Client: How does an antibody grip a site where charged side chains surround small nonpolar patches? That is the problem on this largely helical face of muconolactone Delta-isomerase from Actinomycetota.

Target: MDFLVEFAVTLPPGMRLPERRALLARERTRGLELREAGILDRIWRLPGRNANVGVWTVPDTEALHEAVTSLPLWPYAEVSVTALAPHPLERDPAVE

Starting Fv: VH: QVQLVQSGAEVKKPGASVKVSCKASGYIDTLLAIHWVRQAPGQGLEWMGRINPKFDIIKYAPRLQDRVTMTRDTSTSTVYMELSSLRSEDTAVYYCARFHFDEGEYWGQGTTVTVSS VL: DVVMTQSPLSLPVTLGQPASISCKSSQSPKDELDDTYANWFQQRPGQSPRRLIYWIQNRFSGVPDRFSGSGSGTDFTLKISRVEAEDVGVYYCMQTLQKPWTFGQGTRLEIK

Folding the sequences together gives this model.
Amino acid sequence: MDFLVEFAVTLPPGMRLPERRALLARERTRGLELREAGILDRIWRLPGRNANVGVWTVPDTEALHEAVTSLPLWPYAEVSVTALAPHPLERDPAVE
Amino acid sequence: QVQLVQSGAEVKKPGASVKVSCKASGYIDTLLAIHWVRQAPGQGLEWMGRINPKFDIIKYAPRLQDRVTMTRDTSTSTVYMELSSLRSEDTAVYYCARFHFDEGEYWGQGTTVTVSS
Amino acid sequence: DVVMTQSPLSLPVTLGQPASISCKSSQSPKDELDDTYANWFQQRPGQSPRRLIYWIQNRFSGVPDRFSGSGSGTDFTLKISRVEAEDVGVYYCMQTLQKPWTFGQGTRLEIK
Repeated sequence: MDFLVEFAVTLPPGMRLPERRALLARERTRGLELREAGILDRIWRLPGRNANVGVWTVPDTEALHEAVTSLPLWPYAEVSVTALAPHPLERDPAVE
Repeated sequence: QVQLVQSGAEVKKPGASVKVSCKASGYIDTLLAIHWVRQAPGQGLEWMGRINPKFDIIKYAPRLQDRVTMTRDTSTSTVYMELSSLRSEDTAVYYCARFHFDEGEYWGQGTTVTVSS
Repeated sequence: DVVMTQSPLSLPVTLGQPASISCKSSQSPKDELDDTYANWFQQRPGQSPRRLIYWIQNRFSGVPDRFSGSGSGTDFTLKISRVEAEDVGVYYCMQTLQKPWTFGQGTRLEIK
């Protein structure tokens, strides 16, 4: 199943700079791991916000929750989820 | 320690099939996929596809998608790659790999498949 | 498919001297977040490959700092500042944005 996931982050204002840099680095590499695993397909920045939106491919909502909560930034995130269905205009038979 | 242990070398005739196993031992991030990469003698590397064994999410390389099948057995922490309708150009070393950025990247030892008449 | 083209294909180097390997992609492996999915792998003789560099310039944990990556657009470079004997092997660039993922043809590094 595909899900549209908005991930909006608010870090604590008192987080020290070395801690913040380490956290953001782990977030980036975890995102890459999830992309290489086929869970996170595409991702975009939302202009003007510390937020992104992405397409996540997992079997069900429990799997989605496990994958999304594996992100280091999840404790600081507001997450919204929209379930997606295939659309005939986006089908690529060579890939699927 | 994470290890990926592959099945042993195989010799096959053209038109046959081969099924290579890749067993994970030690701690494994269950969200990550196993990738398959092959290397023909004296040649470079070719990505064949990946399987996420927990979620059964599979992507094949388009050139191989009609001949390759990837499966998993979660009870034994094993994934399989099966290649059918073998040709001499399928002679290669077949690797499984799990990519993990914090714990490092892990590769199986490779499985030599020889296709000869 | 994105074609990754390496040069040189053979690279004899004197111990302690720098080495440089070039890679060109047929199209940019840049995503919507401006991350560029250009990677470098090393395969030592008789061993499985290992990734050295991801996202153009980021070293994997445990990779010596004598390895560095650079580039932009479709042009990428791996540099070894001082070649050591353990660096003998074949080096591959790889893109991991478009499926299928594709490797360059390899550069054999040897000590002369």

Consultant: It has to cover the nonpolar surface while finding partners for charges that lose their water. Every effect I describe rests on an interface score from predicted structures, so contacts and outcomes alike are computed, not measured. Numbering is sequential along each chain. Binder residues carry VH or VL; the others are the target's.

Client: What happens with VH p.Ile57Met plus VL p.Asp31Tyr, p.Tyr37Leu and p.Trp101Phe?

Consultant: This variant is a better predicted binder and becomes the baseline. In CDR-H2, VH Met57 settles against target Thr57, Val58 and Pro59, a stretch isoleucine only grazes, perhaps because methionine reaches farther. VL Tyr31 brushes Arg42 instead of Arg35, VL Leu37 gives up tyrosine's contacts with Leu32 and Arg35, and VL Phe101 keeps a ring on Glu36. No single substitution can take the credit.

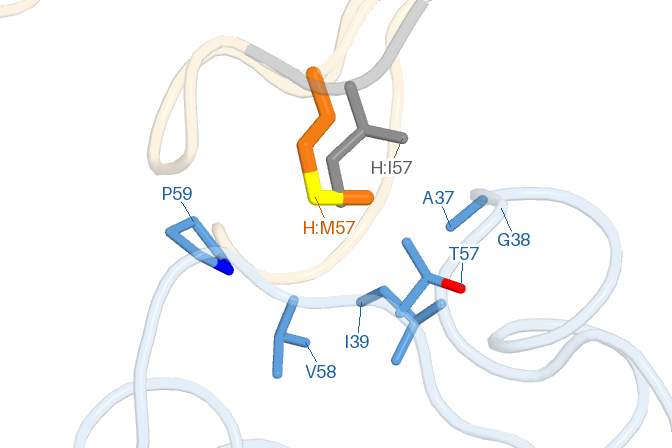
VH p.Ile57Met near target Thr57, Val58 and Pro59, with the old side chain gray, the new one orange and target residues blue. Throughout, dashed lines are the polar contacts of just the one model drawn; the text goes by what most predictions agree on, which may be fewer bonds.

Client: And VH p.Lys54Arg?

Consultant: It is level by the score, so lysine stays. Either positive side chain forms a salt bridge from CDR-H2 to target Glu66.

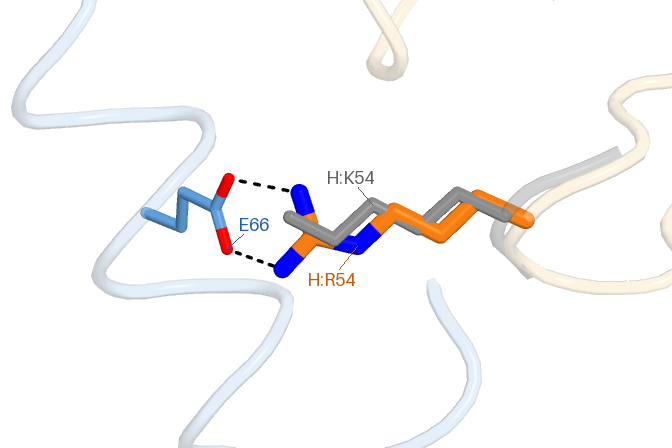
VH p.Lys54Arg beside target Glu66.

Client: What about VH p.Leu31Ile with VL p.Asn39Thr?

Consultant: The pair is expected to hurt and is dropped. In CDR-H1, VH Leu31 lies against target Glu66 and Ala67, whereas isoleucine, branching nearer the backbone, keeps only Glu66. VL position 39 has no stable target contact either way, though an indirect effect is possible.

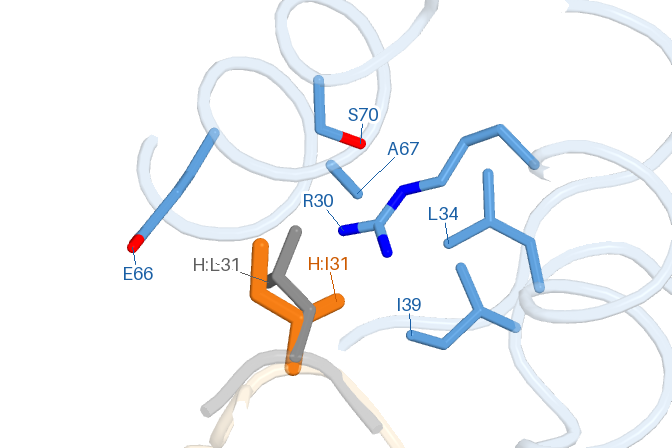
VH p.Leu31Ile near target Glu66 and Ala67.

Client: How does VL p.Lys99Ala fare?

Consultant: It is superior by the score and joins the baseline. This CDR-L3 lysine skims target Arg35, while alanine makes no lasting contact, and VL Thr96 now meets Glu36. Removing a positive charge near arginine may ease repulsion.

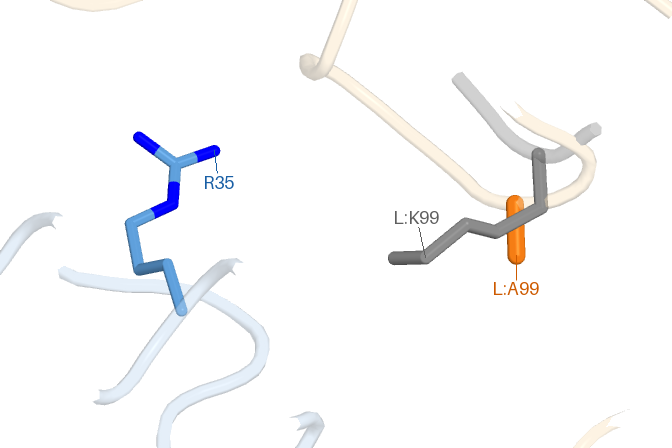
VL p.Lys99Ala beside target Arg35.

Client: And VH p.His100Ser with VL p.Asp34Glu?

Consultant: Together they are predicted to boost binding, and both are kept. In CDR-H3, serine loses histidine's packing against target Glu33 but retains the hydrogen bond, and the backbone of VH Asp102 adds another to that glutamate. The smaller residue may let the loop settle. VL position 34 stays clear of the target, but its share cannot be separated.

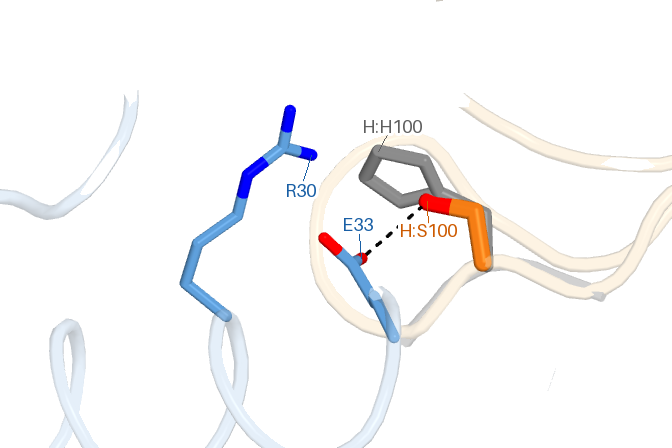
VH p.His100Ser near target Arg30 and Glu33.

Client: What of VH p.Ala33Arg with VL p.Tyr31Ile?

Consultant: This is a far poorer predicted binder and is set aside. In the baseline, VH Ala33 rests on target Ala37 and VL Tyr31 on Arg42. The variant cannot be placed reliably, so its contacts are unknown. Arginine may well crowd the close fit between the two alanines.

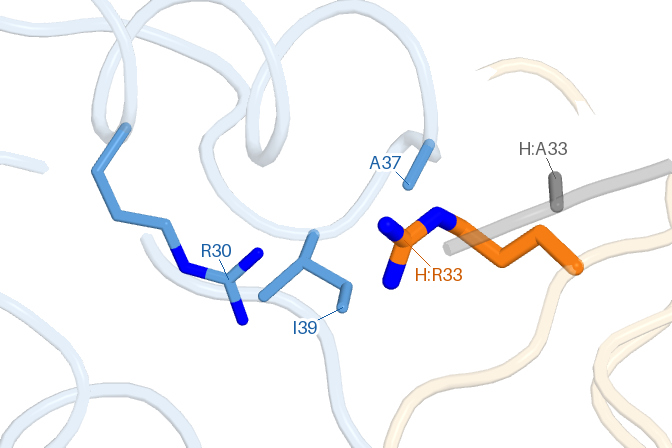
VH p.Ala33Arg with target Arg30, Ala37 and Ile39.

Client: And VH p.Arg50Asn?

Consultant: It is computed to be unfavorable, so arginine remains. Both residues hydrogen-bond from CDR-H2 to the backbone of target Glu36, but the shorter asparagine loses packing against Ala37. New VL contacts with Asp41 apparently do not compensate.

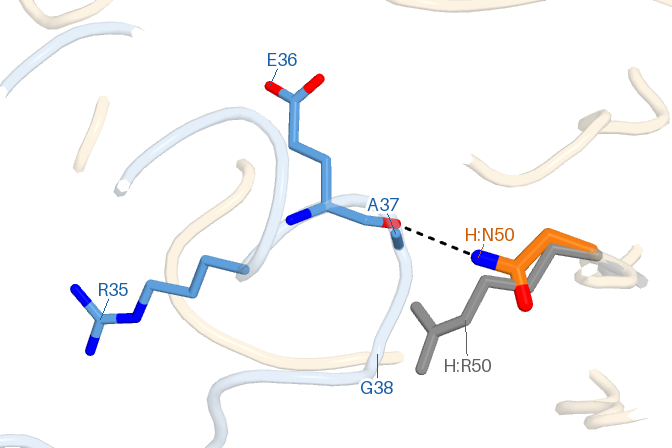
VH p.Arg50Asn near target Glu36 and Ala37.

Client: What do VH p.Leu31Phe and p.Phe101Val do?

Consultant: They are predicted to diminish binding, and neither is kept. VH Phe31 adds target Leu34, Ile39 and Ala67 to its Glu66 contact. In CDR-H3, however, VH Phe101 spans Thr29, Leu32, Glu33 and Glu36, while valine keeps only Thr29 and the backbone hydrogen bond to Glu33. Uncovering that helix probably outweighs the gain.

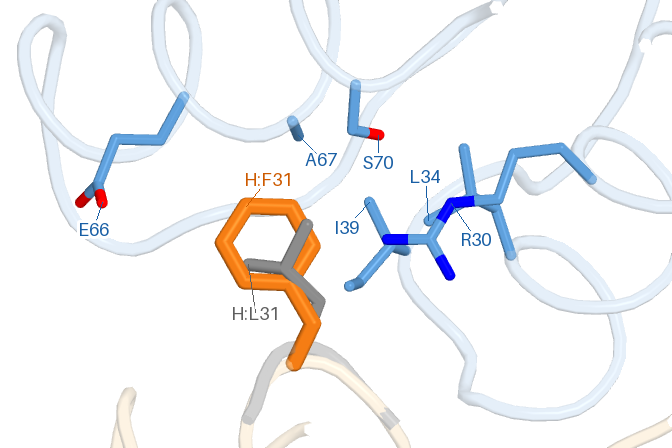
VH p.Leu31Phe among target Leu34, Ile39, Glu66 and Ala67.

Client: And VL p.Asp35Asn?

Consultant: It is computed to be neutral, and the baseline stands. This CDR-L1 aspartate pairs with target Arg28 in the starting design, but in the present background neither it nor asparagine holds a contact.

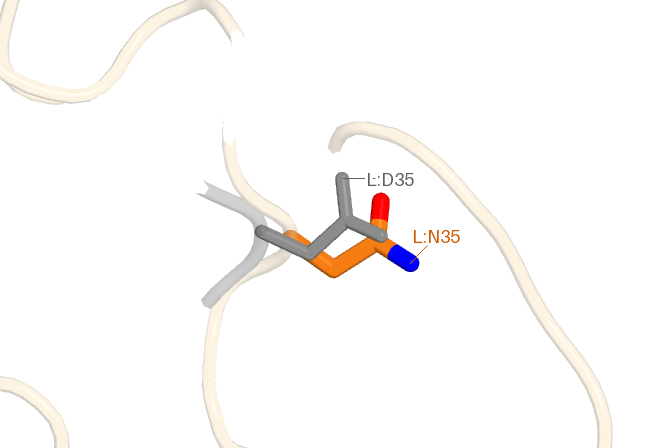
VL p.Asp35Asn, with no target residue close enough to draw.

Client: How about VH p.Phe101Tyr plus VL p.Tyr31Asp, p.Leu37Tyr and p.Phe101His?

Consultant: The variant is inferior by the score and is discarded. VH Tyr101 preserves the ring's contacts and adds a hydrogen bond to target Glu36. VL Asp31 trades Arg42 packing for a salt bridge with Arg35, and VL Tyr37 regains Leu32 and Arg35. VL His101, though, loses Glu36. That loss may contribute, but four substitutions leave the cause open.

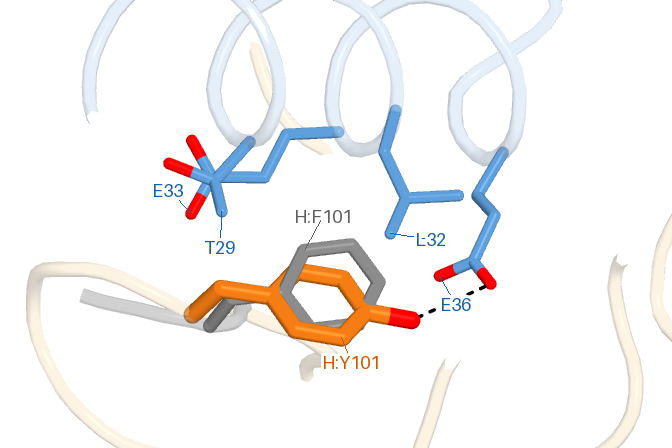
VH p.Phe101Tyr against target Thr29, Leu32, Glu33 and Glu36.

Client: And VH p.Leu32Phe with VL p.Tyr31Trp?

Consultant: They are expected to hurt greatly, so the baseline holds. VH Leu32 in CDR-H1 fits against target Glu33, whereas phenylalanine only grazes Arg30 and Glu33. VL Trp31 lies on Arg42 as tyrosine does. I suspect a poor fit of the VH ring, although these contacts hardly explain so large a drop.

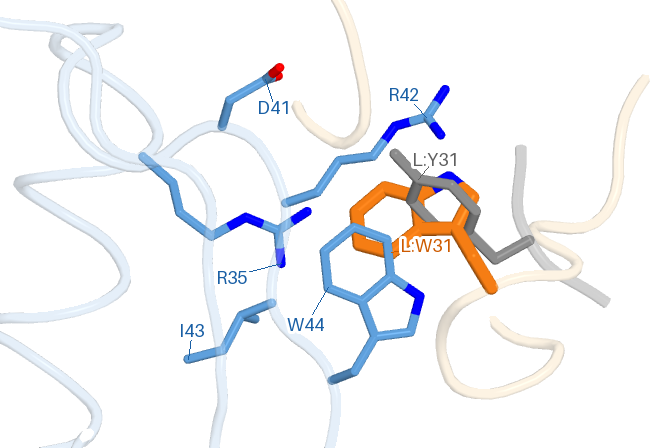
VL p.Tyr31Trp near target Asp41, Arg42 and Trp44.

Client: What about VH p.Leu31Trp and p.Leu32Tyr?

Consultant: This pair is far inferior by the score and is left out. VH Trp31 spreads beyond target Glu66 to Arg30, Leu34, Ile39 and Ala67, and VH Tyr32 swaps Glu33 packing for a hydrogen bond to Arg30. Meanwhile, VH Asp29 loses its salt bridge with Arg30, and VH Met57 leaves Pro59. The bulky rings may displace more useful contacts than they add.

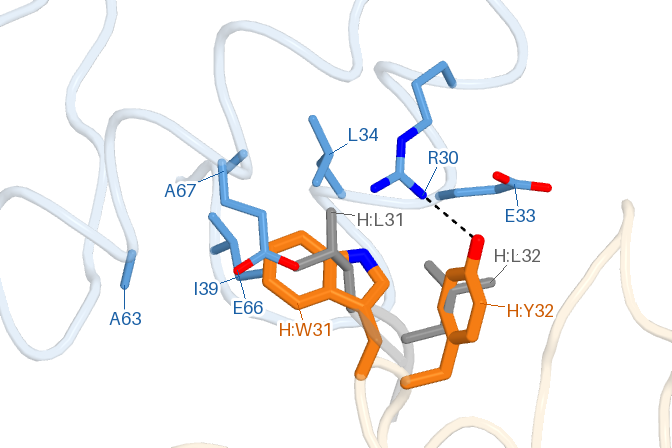
VH p.Leu31Trp and p.Leu32Tyr among target Arg30, Glu33, Ile39 and Glu66.

Client: And VH p.Leu32Arg, p.Lys54Ile, p.Phe55Ile and p.Asp102Leu?

Consultant: The set is computed to be strongly unfavorable and is not adopted. No dependable arrangement emerges, so I can only say what is at stake. VH Lys54 and VH Asp102 form salt bridges with target Glu66 and Arg26 respectively, VH Leu32 meets Glu33, and VH Phe55 covers Ile39, Val58, Pro59 and Ala63. Losing two charge pairs and a ring together is plausibly too much.

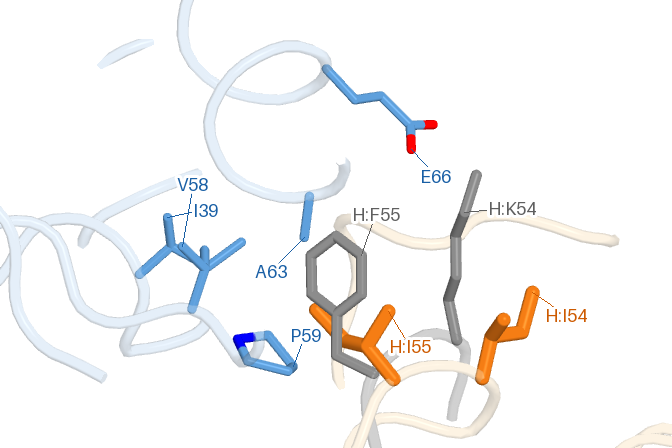
VH p.Phe55Ile and p.Lys54Ile with target Ile39, Val58, Pro59, Ala63 and Glu66.

Client: How does VH p.Lys54His compare?

Consultant: Predicted binding is about unchanged, and lysine is retained. A hydrogen bond to target Glu66 replaces the salt bridge. Since lysine, arginine and histidine all fare alike, a polar partner may suffice here.

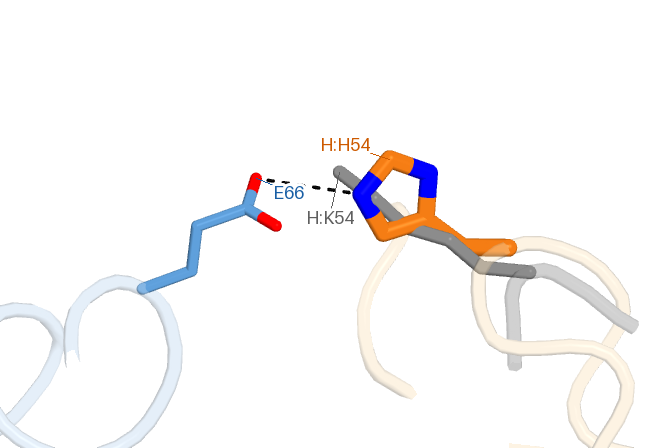
VH p.Lys54His beside target Glu66.

Client: And VH p.Phe55Tyr with VL p.Tyr54Leu?

Consultant: That gives a poorer predicted binder, which is not carried forward. VH Tyr55 gains a hydrogen bond to target Glu66 but leaves the nonpolar Ile39 and Val58. In the framework, VL Leu54 loses tyrosine's hold on Thr29 and Leu32, and VH Phe101 also sheds most of its packing. Perhaps VL Tyr54 and VH Phe101 brace each other on the helix.

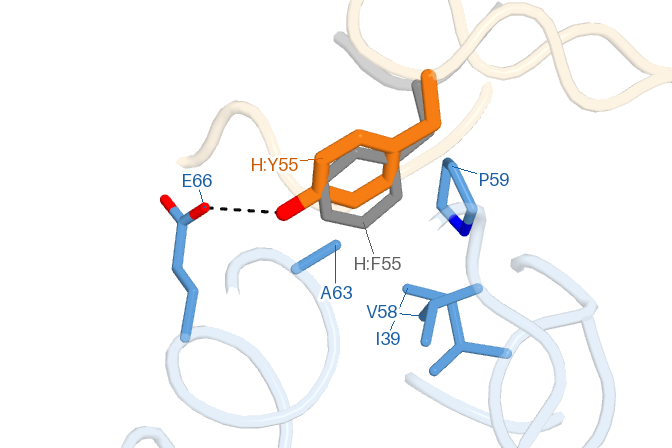
VH p.Phe55Tyr near target Ile39, Val58, Pro59, Ala63 and Glu66.

Client: What about VL p.Phe101Ser?

Consultant: It is predicted to diminish binding, so phenylalanine stays. Serine loses the CDR-L3 contact with target Glu36, as histidine does. This lone substitution suggests that a large ring against the glutamate matters.

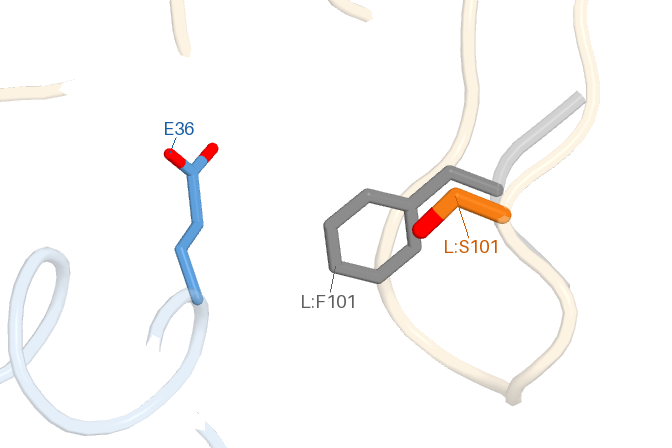
VL p.Phe101Ser beside target Glu36.

Client: Which design comes out best overall?

Consultant: The current baseline, a far better predicted binder than the start, with a confidently modelled interface. It carries VH p.Ile57Met and p.His100Ser, plus VL p.Asp31Tyr, p.Asp34Glu, p.Tyr37Leu, p.Lys99Ala and p.Trp101Phe.

Final Fv: VH: QVQLVQSGAEVKKPGASVKVSCKASGYIDTLLAIHWVRQAPGQGLEWMGRINPKFDMIKYAPRLQDRVTMTRDTSTSTVYMELSSLRSEDTAVYYCARFSFDEGEYWGQGTTVTVSS VL: DVVMTQSPLSLPVTLGQPASISCKSSQSPKYELEDTLANWFQQRPGQSPRRLIYWIQNRFSGVPDRFSGSGSGTDFTLKISRVEAEDVGVYYCMQTLQAPFTFGQGTRLEIK

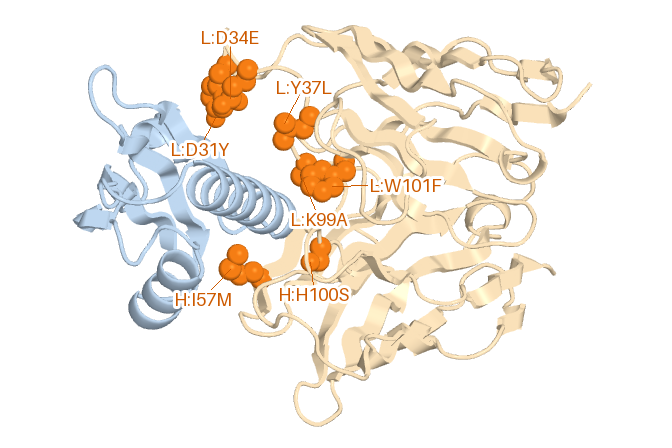
The final complex, with the target pale blue, the binder pale orange and side chains that differ from the start as orange spheres.

Client: So what does this target want from a binder?

Consultant: The predictions favor aromatic cover along the target helix from Arg28 to Glu36, supplied by VH Phe101, VL Tyr54, VL Trp55 and VL Phe101, with nonpolar VH Phe55 and VH Met57 around Val58 and Pro59. They favor partners for the surrounding charges: VH Asp29 for Arg30, VH Asp102 for Arg26, VL Arg51 for Glu36, VH Ser100 for Glu33, and a hydrogen-bond donor at VH position 54 for Glu66. Single substitutions support long VH Arg50, small uncharged VL Ala99 and the ring of VL Phe101.

With less certainty, because these substitutions come in groups, the predictions argue for keeping VH Ala33 small and leucine at VH positions 31 and 32. They disfavor shrinking the interface rings or crowding CDR-H1 with aromatics, even when new contacts appear.